A phenylalanine in a loop of UDP-N-acetylglucosamine pyrophosphorylase, from the Terrabacteria group, lies at the heart of the site addressed here by a nanobody. All structures and binding outcomes that follow are computed, and none has been tested by experiment.

The target sequence, possibly a single domain of the enzyme, is: MHIGNFVEIKKSRLGRETKVGHFSYLGDATIGRNVNIGAGTITCNYDGVQKHPTFIGDDAFIGSDSMLIAPVRIGARAITGAGSVVNHDVPPDMLAVGAPARLRAKKR

The starting nanobody, numbered sequentially rather than by an antibody scheme, is: QVQLQESGGGLVQAGGSLRLSCAAAGRTSGIHAIGWFRQAPGKEREFVGTMRWEDGSTYYADSVKGRFIISRDNAKNTVYLQMNSLKPEDTAVYYCAALVRVPNGDSMQKYWGQGTQVTVSS

The predicted pose of the binder on its target:
């Protein structure tokens, strides 16, 4: 497991071999193994009233500068495109791209 | 809420230097870190470097290490990016970002400035 510089992680669990890029915040997150969290990724876990969880499945790839709007579940082997604002669940093996993110079929 | 305003961009010859500023306003007491990112035409936004607000410690991407220096003026809530030995590859829109603790202390938000263009001519 590799944690970049200026990363803050609170009330979260990270699986083996997961990497977290620099300038990221992970709060109330449950993250599987072998996940890539790109630099500048934010779990938006607070809605102004209460905190909400984020779940990220094994082998997922979270692109740089992703904003994950909790509550949200990102399935195993799913990918978020760089710069995406993910405000809906992403099924396993799917790609979510854009702000707000839209689902697309993943290519190998 | 935090507002960020970049300034100092422009046109410079390869090998030259340029200093960018990122002025922070609003609820600046909650700032945890300021980061610099850049986006060249047709490319994704990439990390350049960051500074922790509390102690001023810095970290840089390999592509700029040794050439770019982040510093701060505490009296003005302003962070600087000194860019030396500039290359055409450094041409991009440069953005500052802030990681800011929410008042409850247990979460963070990220704010972006509008960006400033840096163009390095060969």
């Amino acid at each position: 497991m590799h944690i970049g510089n200026f990363v803050e992680i609170k009330k979260s669990r990270l699986g083996r071999e997961t990497k977290v890029g620099h300038f990221s915040y992970l709060g109330d997150a449950t993250i599987g193994r072998n996940v890539n969290i790109g630099a500048g990724t934010i779990t938006c876990n607070y809605d102004g009233v209460q905190k909400h969880p984020t779940f990220i499945g094994d082998d997922a790839f979270i692109g740089s500068d992703s904003m994950l709007i909790a509550p949200v579940r990102i399935g195993a082997r799913a990918i978020t495109g760089a710069g995406s604002v993910v405000n809906h669940d992403v099924p396993p093996d799917m790609l979510a791209v854009g702000a707000p993110a839209r689902l697309r079929a993943k290519k190998r | 809420q935090v507002q960020l305003q970049e300034s100092g961009g422009g046109l410079v010859q390869a090998g030259g230097s340029l200093r960018l500023s990122c002025a922070a306003a609003g609820r600046t007491s909650g700032i945890h870190a300021i980061g610099w990112f850049r986006q060249a035409p047709g490319k994704e936004r990439e990390f350049v470097g960051t500074m922790r607000w509390e102690d001023g410690s810095t970290y840089y991407a390999d592509s700029v290490k040794g050439r770019f220096i982040i510093s701060r003026d505490n009296a003005k809530n302003t962070v600087y990016l000194q860019m030396n030995s500039l290359k055409p590859e450094d041409t991009a829109v440069y953005y500052c970002a802030a990681l800011v603790r929410v008042p409850n202390g247990d979460s963070m938000q990220k704010y972006w400035g509008q960006g400033t263009q840096v163009t390095v001519s060969s």

That phenylalanine, target Phe23, is initially surrounded by binder Ala33, Phe37, Ala97 and Leu99. The binder's second complementarity-determining region (CDR2) faces target loop residues Asn5, Phe6 and His22, while CDR3 reaches Glu8, Lys10 and Tyr25 on the target's strands and its loop residues Tyr46 and Lys51. Each design is compared with the baseline, the best sequence up to that point.

Changing threonine 50 to alanine and serine 57 to tyrosine, both in CDR2, produces much tighter predicted binding than the starting sequence. Ala50 keeps its contact with target Phe6 and adds Phe23. Where serine only grazed Phe6, Tyr57 lies against it and hydrogen-bonds to target Asn5. Binder Phe47 also gains both phenylalanines, although binder Ala33 loses Phe23. Better enclosure of these rings plausibly explains the gain, and both substitutions enter the baseline.

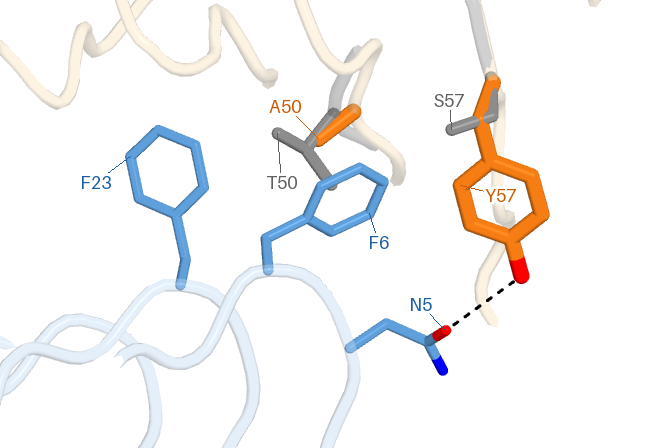
Threonine 50 to alanine and serine 57 to tyrosine, with old side chains gray, new ones orange, and target Asn5, Phe6 and Phe23 blue. Here and below, any dashes link polar atoms that lie close in one sampled model; the text counts only contacts that most of the models share.

With glycine 35 to serine in CDR1 and alanine 50 to valine, the binder is predicted to hold the target far less firmly. No reliable model of the complex emerges. Both substitutions add bulk near target Phe23, so crowding is possible, but there are no new contacts to confirm it. The baseline stands.

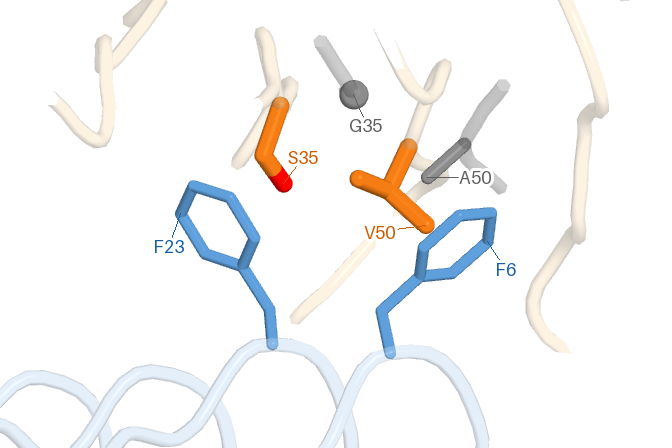
Alanine 50 to valine and glycine 35 to serine, with target Phe6 and Phe23.

With alanine 98 to isoleucine and glycine 105 to aspartate in CDR3, the modelled binder appears to bind less tightly. Position 98 remains at the fringe of target Phe23. The backbone hydrogen bond from Gly105 to target Lys10 disappears, the aspartate finds no lasting partner, and binder Ser107 loses target Tyr25. These losses may account for the decline, and neither substitution is kept.

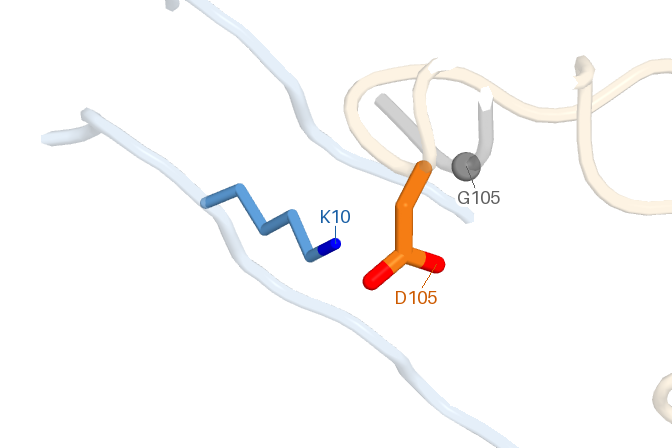
Glycine 105 to aspartate, with target Lys10.

Histidine 32 to asparagine in CDR1 is predicted to render the binder more potent at binding the target. The histidine only brushed target Glu8, and the asparagine has no consistent target contact, so the contacts do not explain the improvement. Asn32 is carried forward.

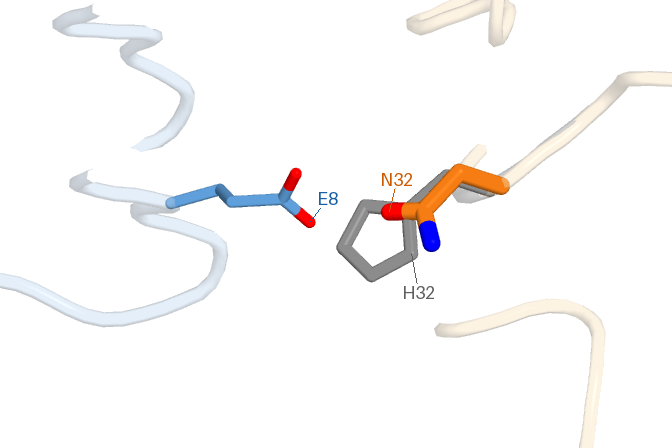
Histidine 32 to asparagine, with target Glu8.

Glycine 105 to aspartate with methionine 108 to leucine counts as a predicted gain for binding. In this baseline Gly105 has no stable partner, whereas Asp105 rests against target Tyr46 and forms a salt bridge with Lys51. Leu108 retains target Tyr25 and adds Glu8. These gains seem to outweigh the loss of binder Asp106's salt bridge to target Lys10 and binder Ser107's hydrogen bond to target Asn45. Both substitutions are kept, although the earlier result with Asp105 suggests that its value depends on context.

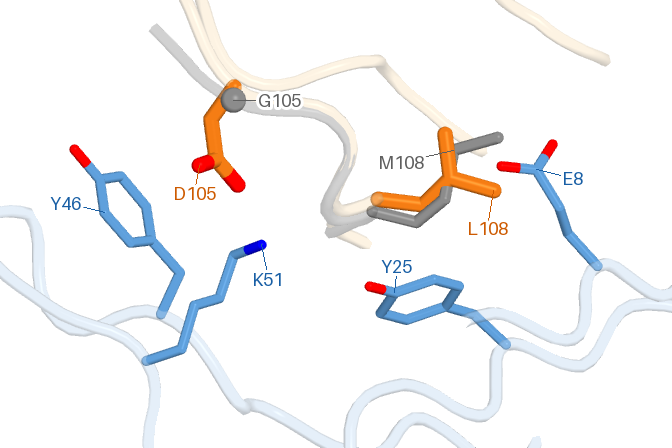
Methionine 108 to leucine and glycine 105 to aspartate, with target Glu8, Tyr25, Tyr46 and Lys51.

Combining alanine 50 to leucine, serine 107 to glutamate and leucine 108 to phenylalanine produces much looser predicted binding than the baseline. The binder can no longer be placed with confidence. Ala50 sat against target Phe6 and Phe23, and the other two residues against target Tyr25. Larger side chains could obstruct either patch, but their effects cannot be separated, and all are discarded.

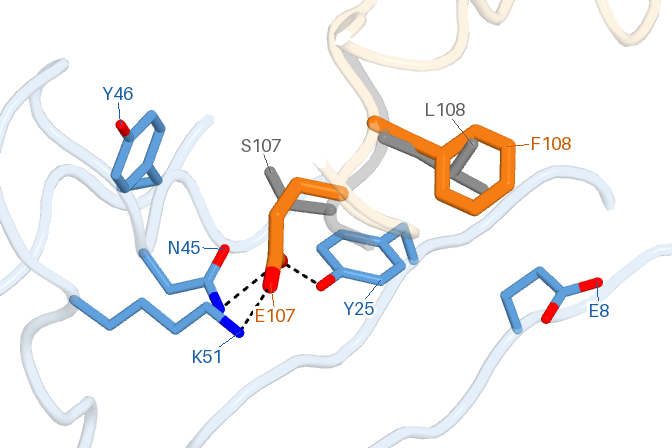
Serine 107 to glutamate and leucine 108 to phenylalanine, with target Glu8, Tyr25, Asn45, Tyr46 and Lys51.

With arginine 52 to tyrosine in CDR2, the binder is expected to hold the target about as firmly as before. Either residue leans on target Phe6, which suggests that the long arginine side chain and an aromatic ring serve similarly here. The baseline retains Arg52.

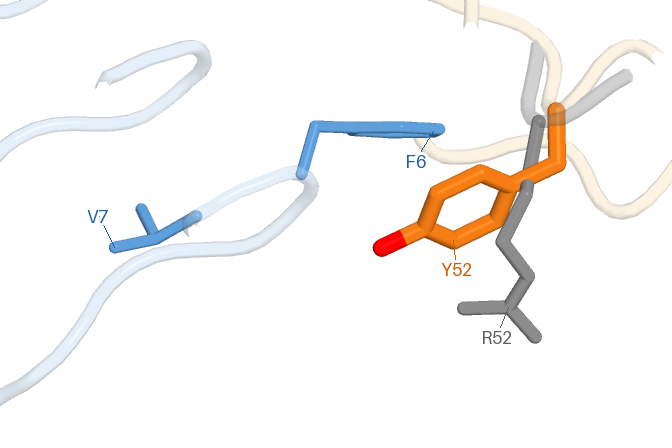
Arginine 52 to tyrosine, with target Phe6 and Val7.

With isoleucine 34 to valine, arginine 52 to tyrosine and serine 107 to glycine, the modelled binder appears to bind about as tightly. Position 34 in CDR1 stays marginal to target Phe23, and Tyr52 again meets target Phe6. Gly107 largely gives up the serine's contact with target Tyr25, hinting that this contact is dispensable. The baseline is unchanged.

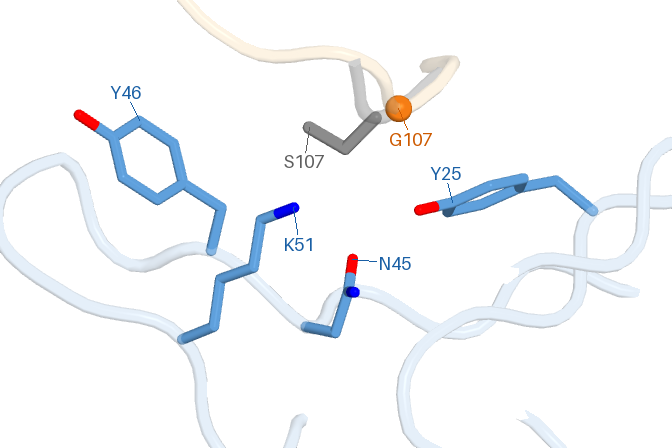
Serine 107 to glycine, with target Tyr25, Asn45, Tyr46 and Lys51.

Tyrosine 59 to valine in CDR2 is predicted to make the nanobody a far less potent binder. The tyrosine spans target Asn5, Phe6 and His22, but the shorter valine misses His22. Binder Tyr57 also loses its hydrogen bond to Asn5, and binder Phe47 trades Phe6 for target Ala39. The large ring therefore seems both to cover the target and to position its neighbours. Tyr59 stays.

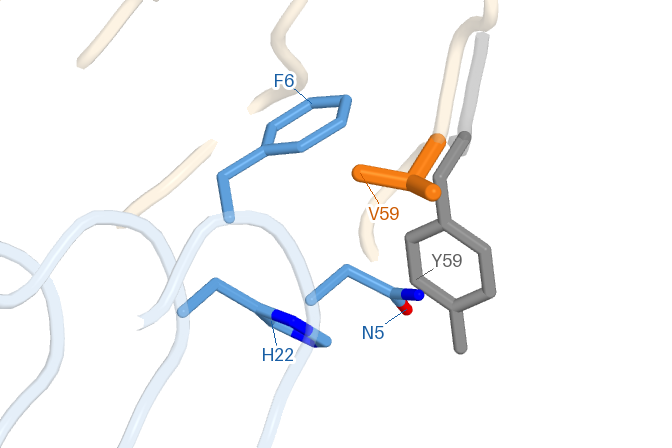
Tyrosine 59 to valine, with target Asn5, Phe6 and His22.

Arginine 52 to tyrosine with asparagine 104 to glycine can be called neutral for predicted binding. Position 52 keeps its contact with target Phe6, and neither residue at CDR3 position 104 engages the target persistently. The similar contacts fit the similar outcome, and neither substitution is adopted.

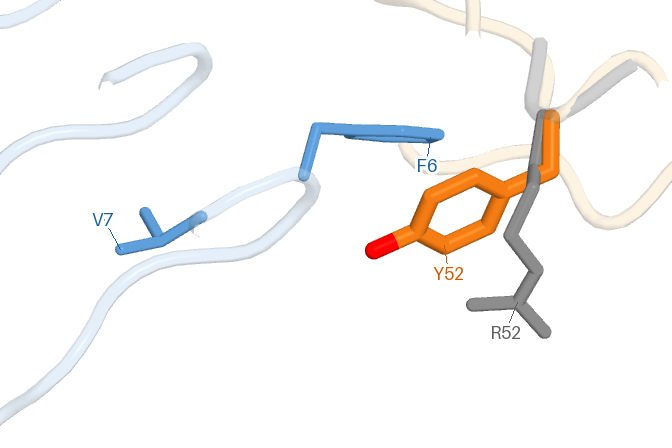
Arginine 52 to tyrosine, shown beside target Phe6 and Val7.

Leucine 108 to histidine produces much looser computed binding than the baseline. Histidine still touches target Glu8 and Tyr25, but binder Phe47 loses target Phe6, and binder Arg101 is no longer close to the like-charged target Lys10. The local contacts do not explain so large a penalty. A rigid, polar ring may suit the surface of Tyr25 less well than leucine or methionine does. Leu108 is retained.

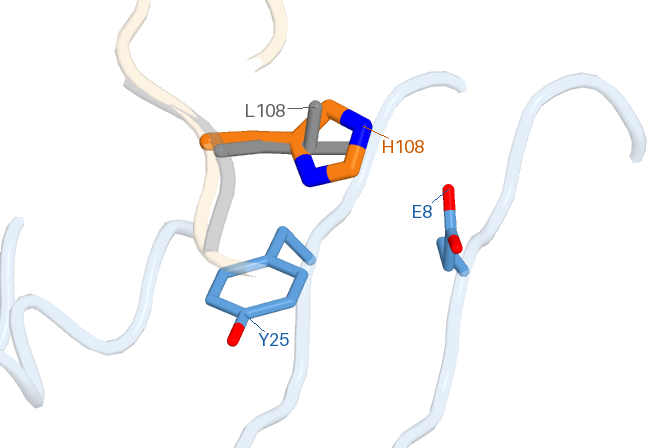
Leucine 108 to histidine, with target Glu8 and Tyr25.

With alanine 50 to threonine and tyrosine 57 to serine, which restore the starting residues, the binder is predicted to hold the target much less firmly. Position 50 loses target Phe23, position 57 loses its bond to target Asn5 and most of its contact with Phe6, and binder Phe47 leaves both rings. Renewed contacts of binder Ala33 with Phe23 and binder Asp106 with target Lys10 do not compensate. Ala50 and Tyr57 thus still matter as a pair, and they remain.

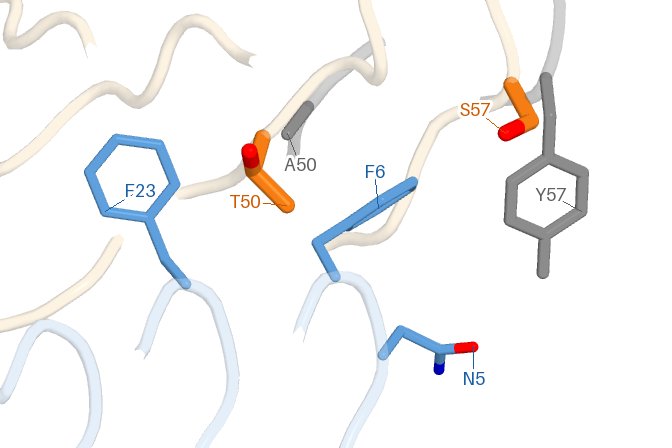
Alanine 50 to threonine and tyrosine 57 to serine, with target Asn5, Phe6 and Phe23.

With tyrosine 59 to phenylalanine and alanine 98 to arginine, the binder appears in the model to bind less tightly. Phe59 preserves contact with target Asn5, Phe6 and His22, while Arg98 finds no regular partner. Binder Arg45 settles against target Asp65, but binder Tyr57 loses its bond to Asn5 and binder Phe47 loses Phe6. Either the missing hydroxyl or the bulky new charge could be responsible, and both substitutions are dropped.

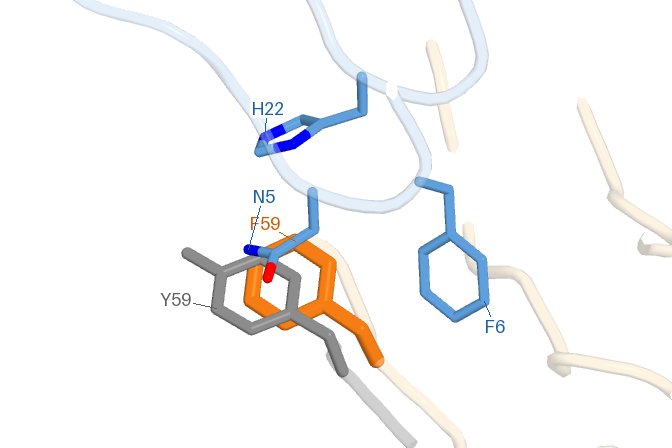
Tyrosine 59 to phenylalanine, with target Asn5, Phe6 and His22.

Threonine 58 to serine, aspartate 106 to proline and leucine 108 to tyrosine are together expected to leave the binder far less potent. Proline has neither a charge nor a backbone amide hydrogen, and position 106 forfeits its salt bridge to target Lys51 and its backbone bond to Lys10. Tyr108 still meets target Glu8 and Tyr25, but binder Arg101 loses its salt bridge to Glu8. Position 58 remains peripheral to target Phe6. Lost charge pairing is a plausible cause, and the baseline holds.

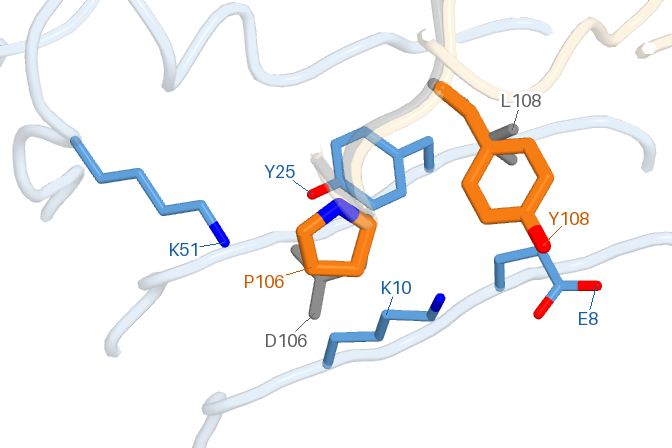
Leucine 108 to tyrosine and aspartate 106 to proline, with target Glu8, Lys10, Tyr25 and Lys51.

Glycine 35 to leucine with aspartate 106 to tyrosine amounts to a large predicted loss for binding. The calculation yields no trustworthy arrangement of the two chains. Leucine may crowd target Phe23, and tyrosine removes an acidic group beside target Lys10 and Lys51, but both explanations are conjectural. Neither substitution is kept.

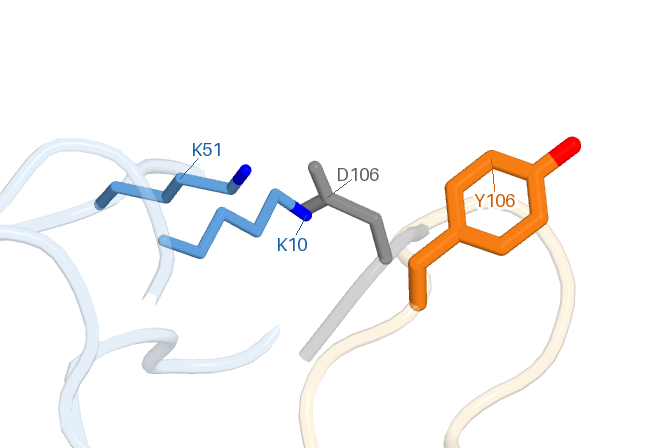
Aspartate 106 to tyrosine, with target Lys10 and Lys51.

Changing alanine 97 to glycine, asparagine 104 to glycine and serine 107 to glycine, all in CDR3, produces tighter predicted binding. Gly97 and Gly107 now only skim target Phe23 and Tyr25 respectively, Gly104 comes just within reach of target Tyr46, and binder Phe47 loses Phe23. These mostly lighter contacts do not explain the gain, although glycine may let the loop adopt a less strained shape. The substitutions at 104 and 107 appeared earlier in neutral designs, but Gly97 is untested alone, so the credit belongs to the set. All three are adopted.

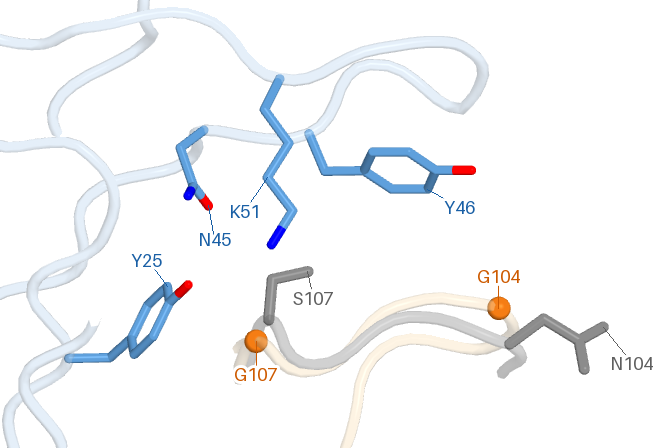
Serine 107 to glycine and asparagine 104 to glycine, with target Tyr25, Asn45, Tyr46 and Lys51.

This design is the best overall, with a confidently modelled interface and far better predicted binding than the start. It carries Asn32, Ala50, Tyr57, Gly97, Gly104, Asp105, Gly107 and Leu108.

Its sequence is: QVQLQESGGGLVQAGGSLRLSCAAAGRTSGINAIGWFRQAPGKEREFVGAMRWEDGYTYYADSVKGRFIISRDNAKNTVYLQMNSLKPEDTAVYYCGALVRVPGDDGLQKYWGQGTQVTVSS

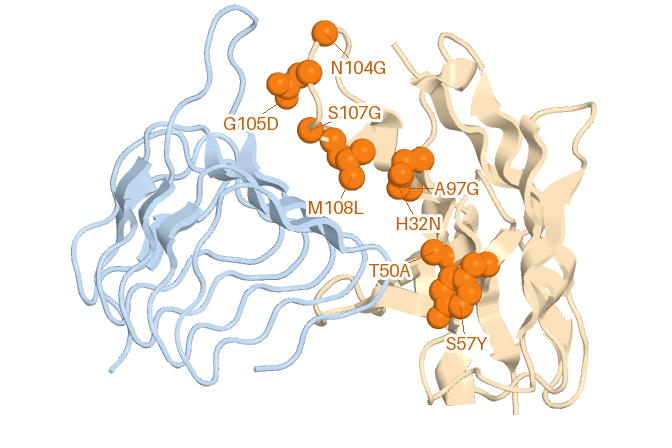
The whole final complex, with the target pale blue, the binder pale orange and the side chains that differ from the start as orange spheres.

The predictions favor a binder that encloses target Phe6, His22 and Phe23 with aromatic and aliphatic side chains. Framework Phe37 and Phe47 and CDR3 Leu99 supply part of this surface. CDR2 does best with a small Ala50 paired with Tyr57, and with tyrosine at 59, while position 52 accepts arginine or tyrosine. Beside target Tyr25, the preferred residue at binder position 108 is the aliphatic leucine.

Around this core, the models favor complementary charges: binder Asp105 and Asp106 for the target's Lys10 and Lys51 patch, binder Arg101 for target Glu8, and binder Arg45 and Lys110 for target Asp65, which also hydrogen-bonds to binder Trp112. These three basic residues and the tryptophan are never varied, so their roles rest on contacts alone. The clearest substitutions to avoid in the binder are valine at 59 and histidine at 108. On the weaker evidence of combined substitutions, the predictions also disfavor added bulk at 35, 50 or 98, aromatic rings at 108, and removal of the aspartate at 106.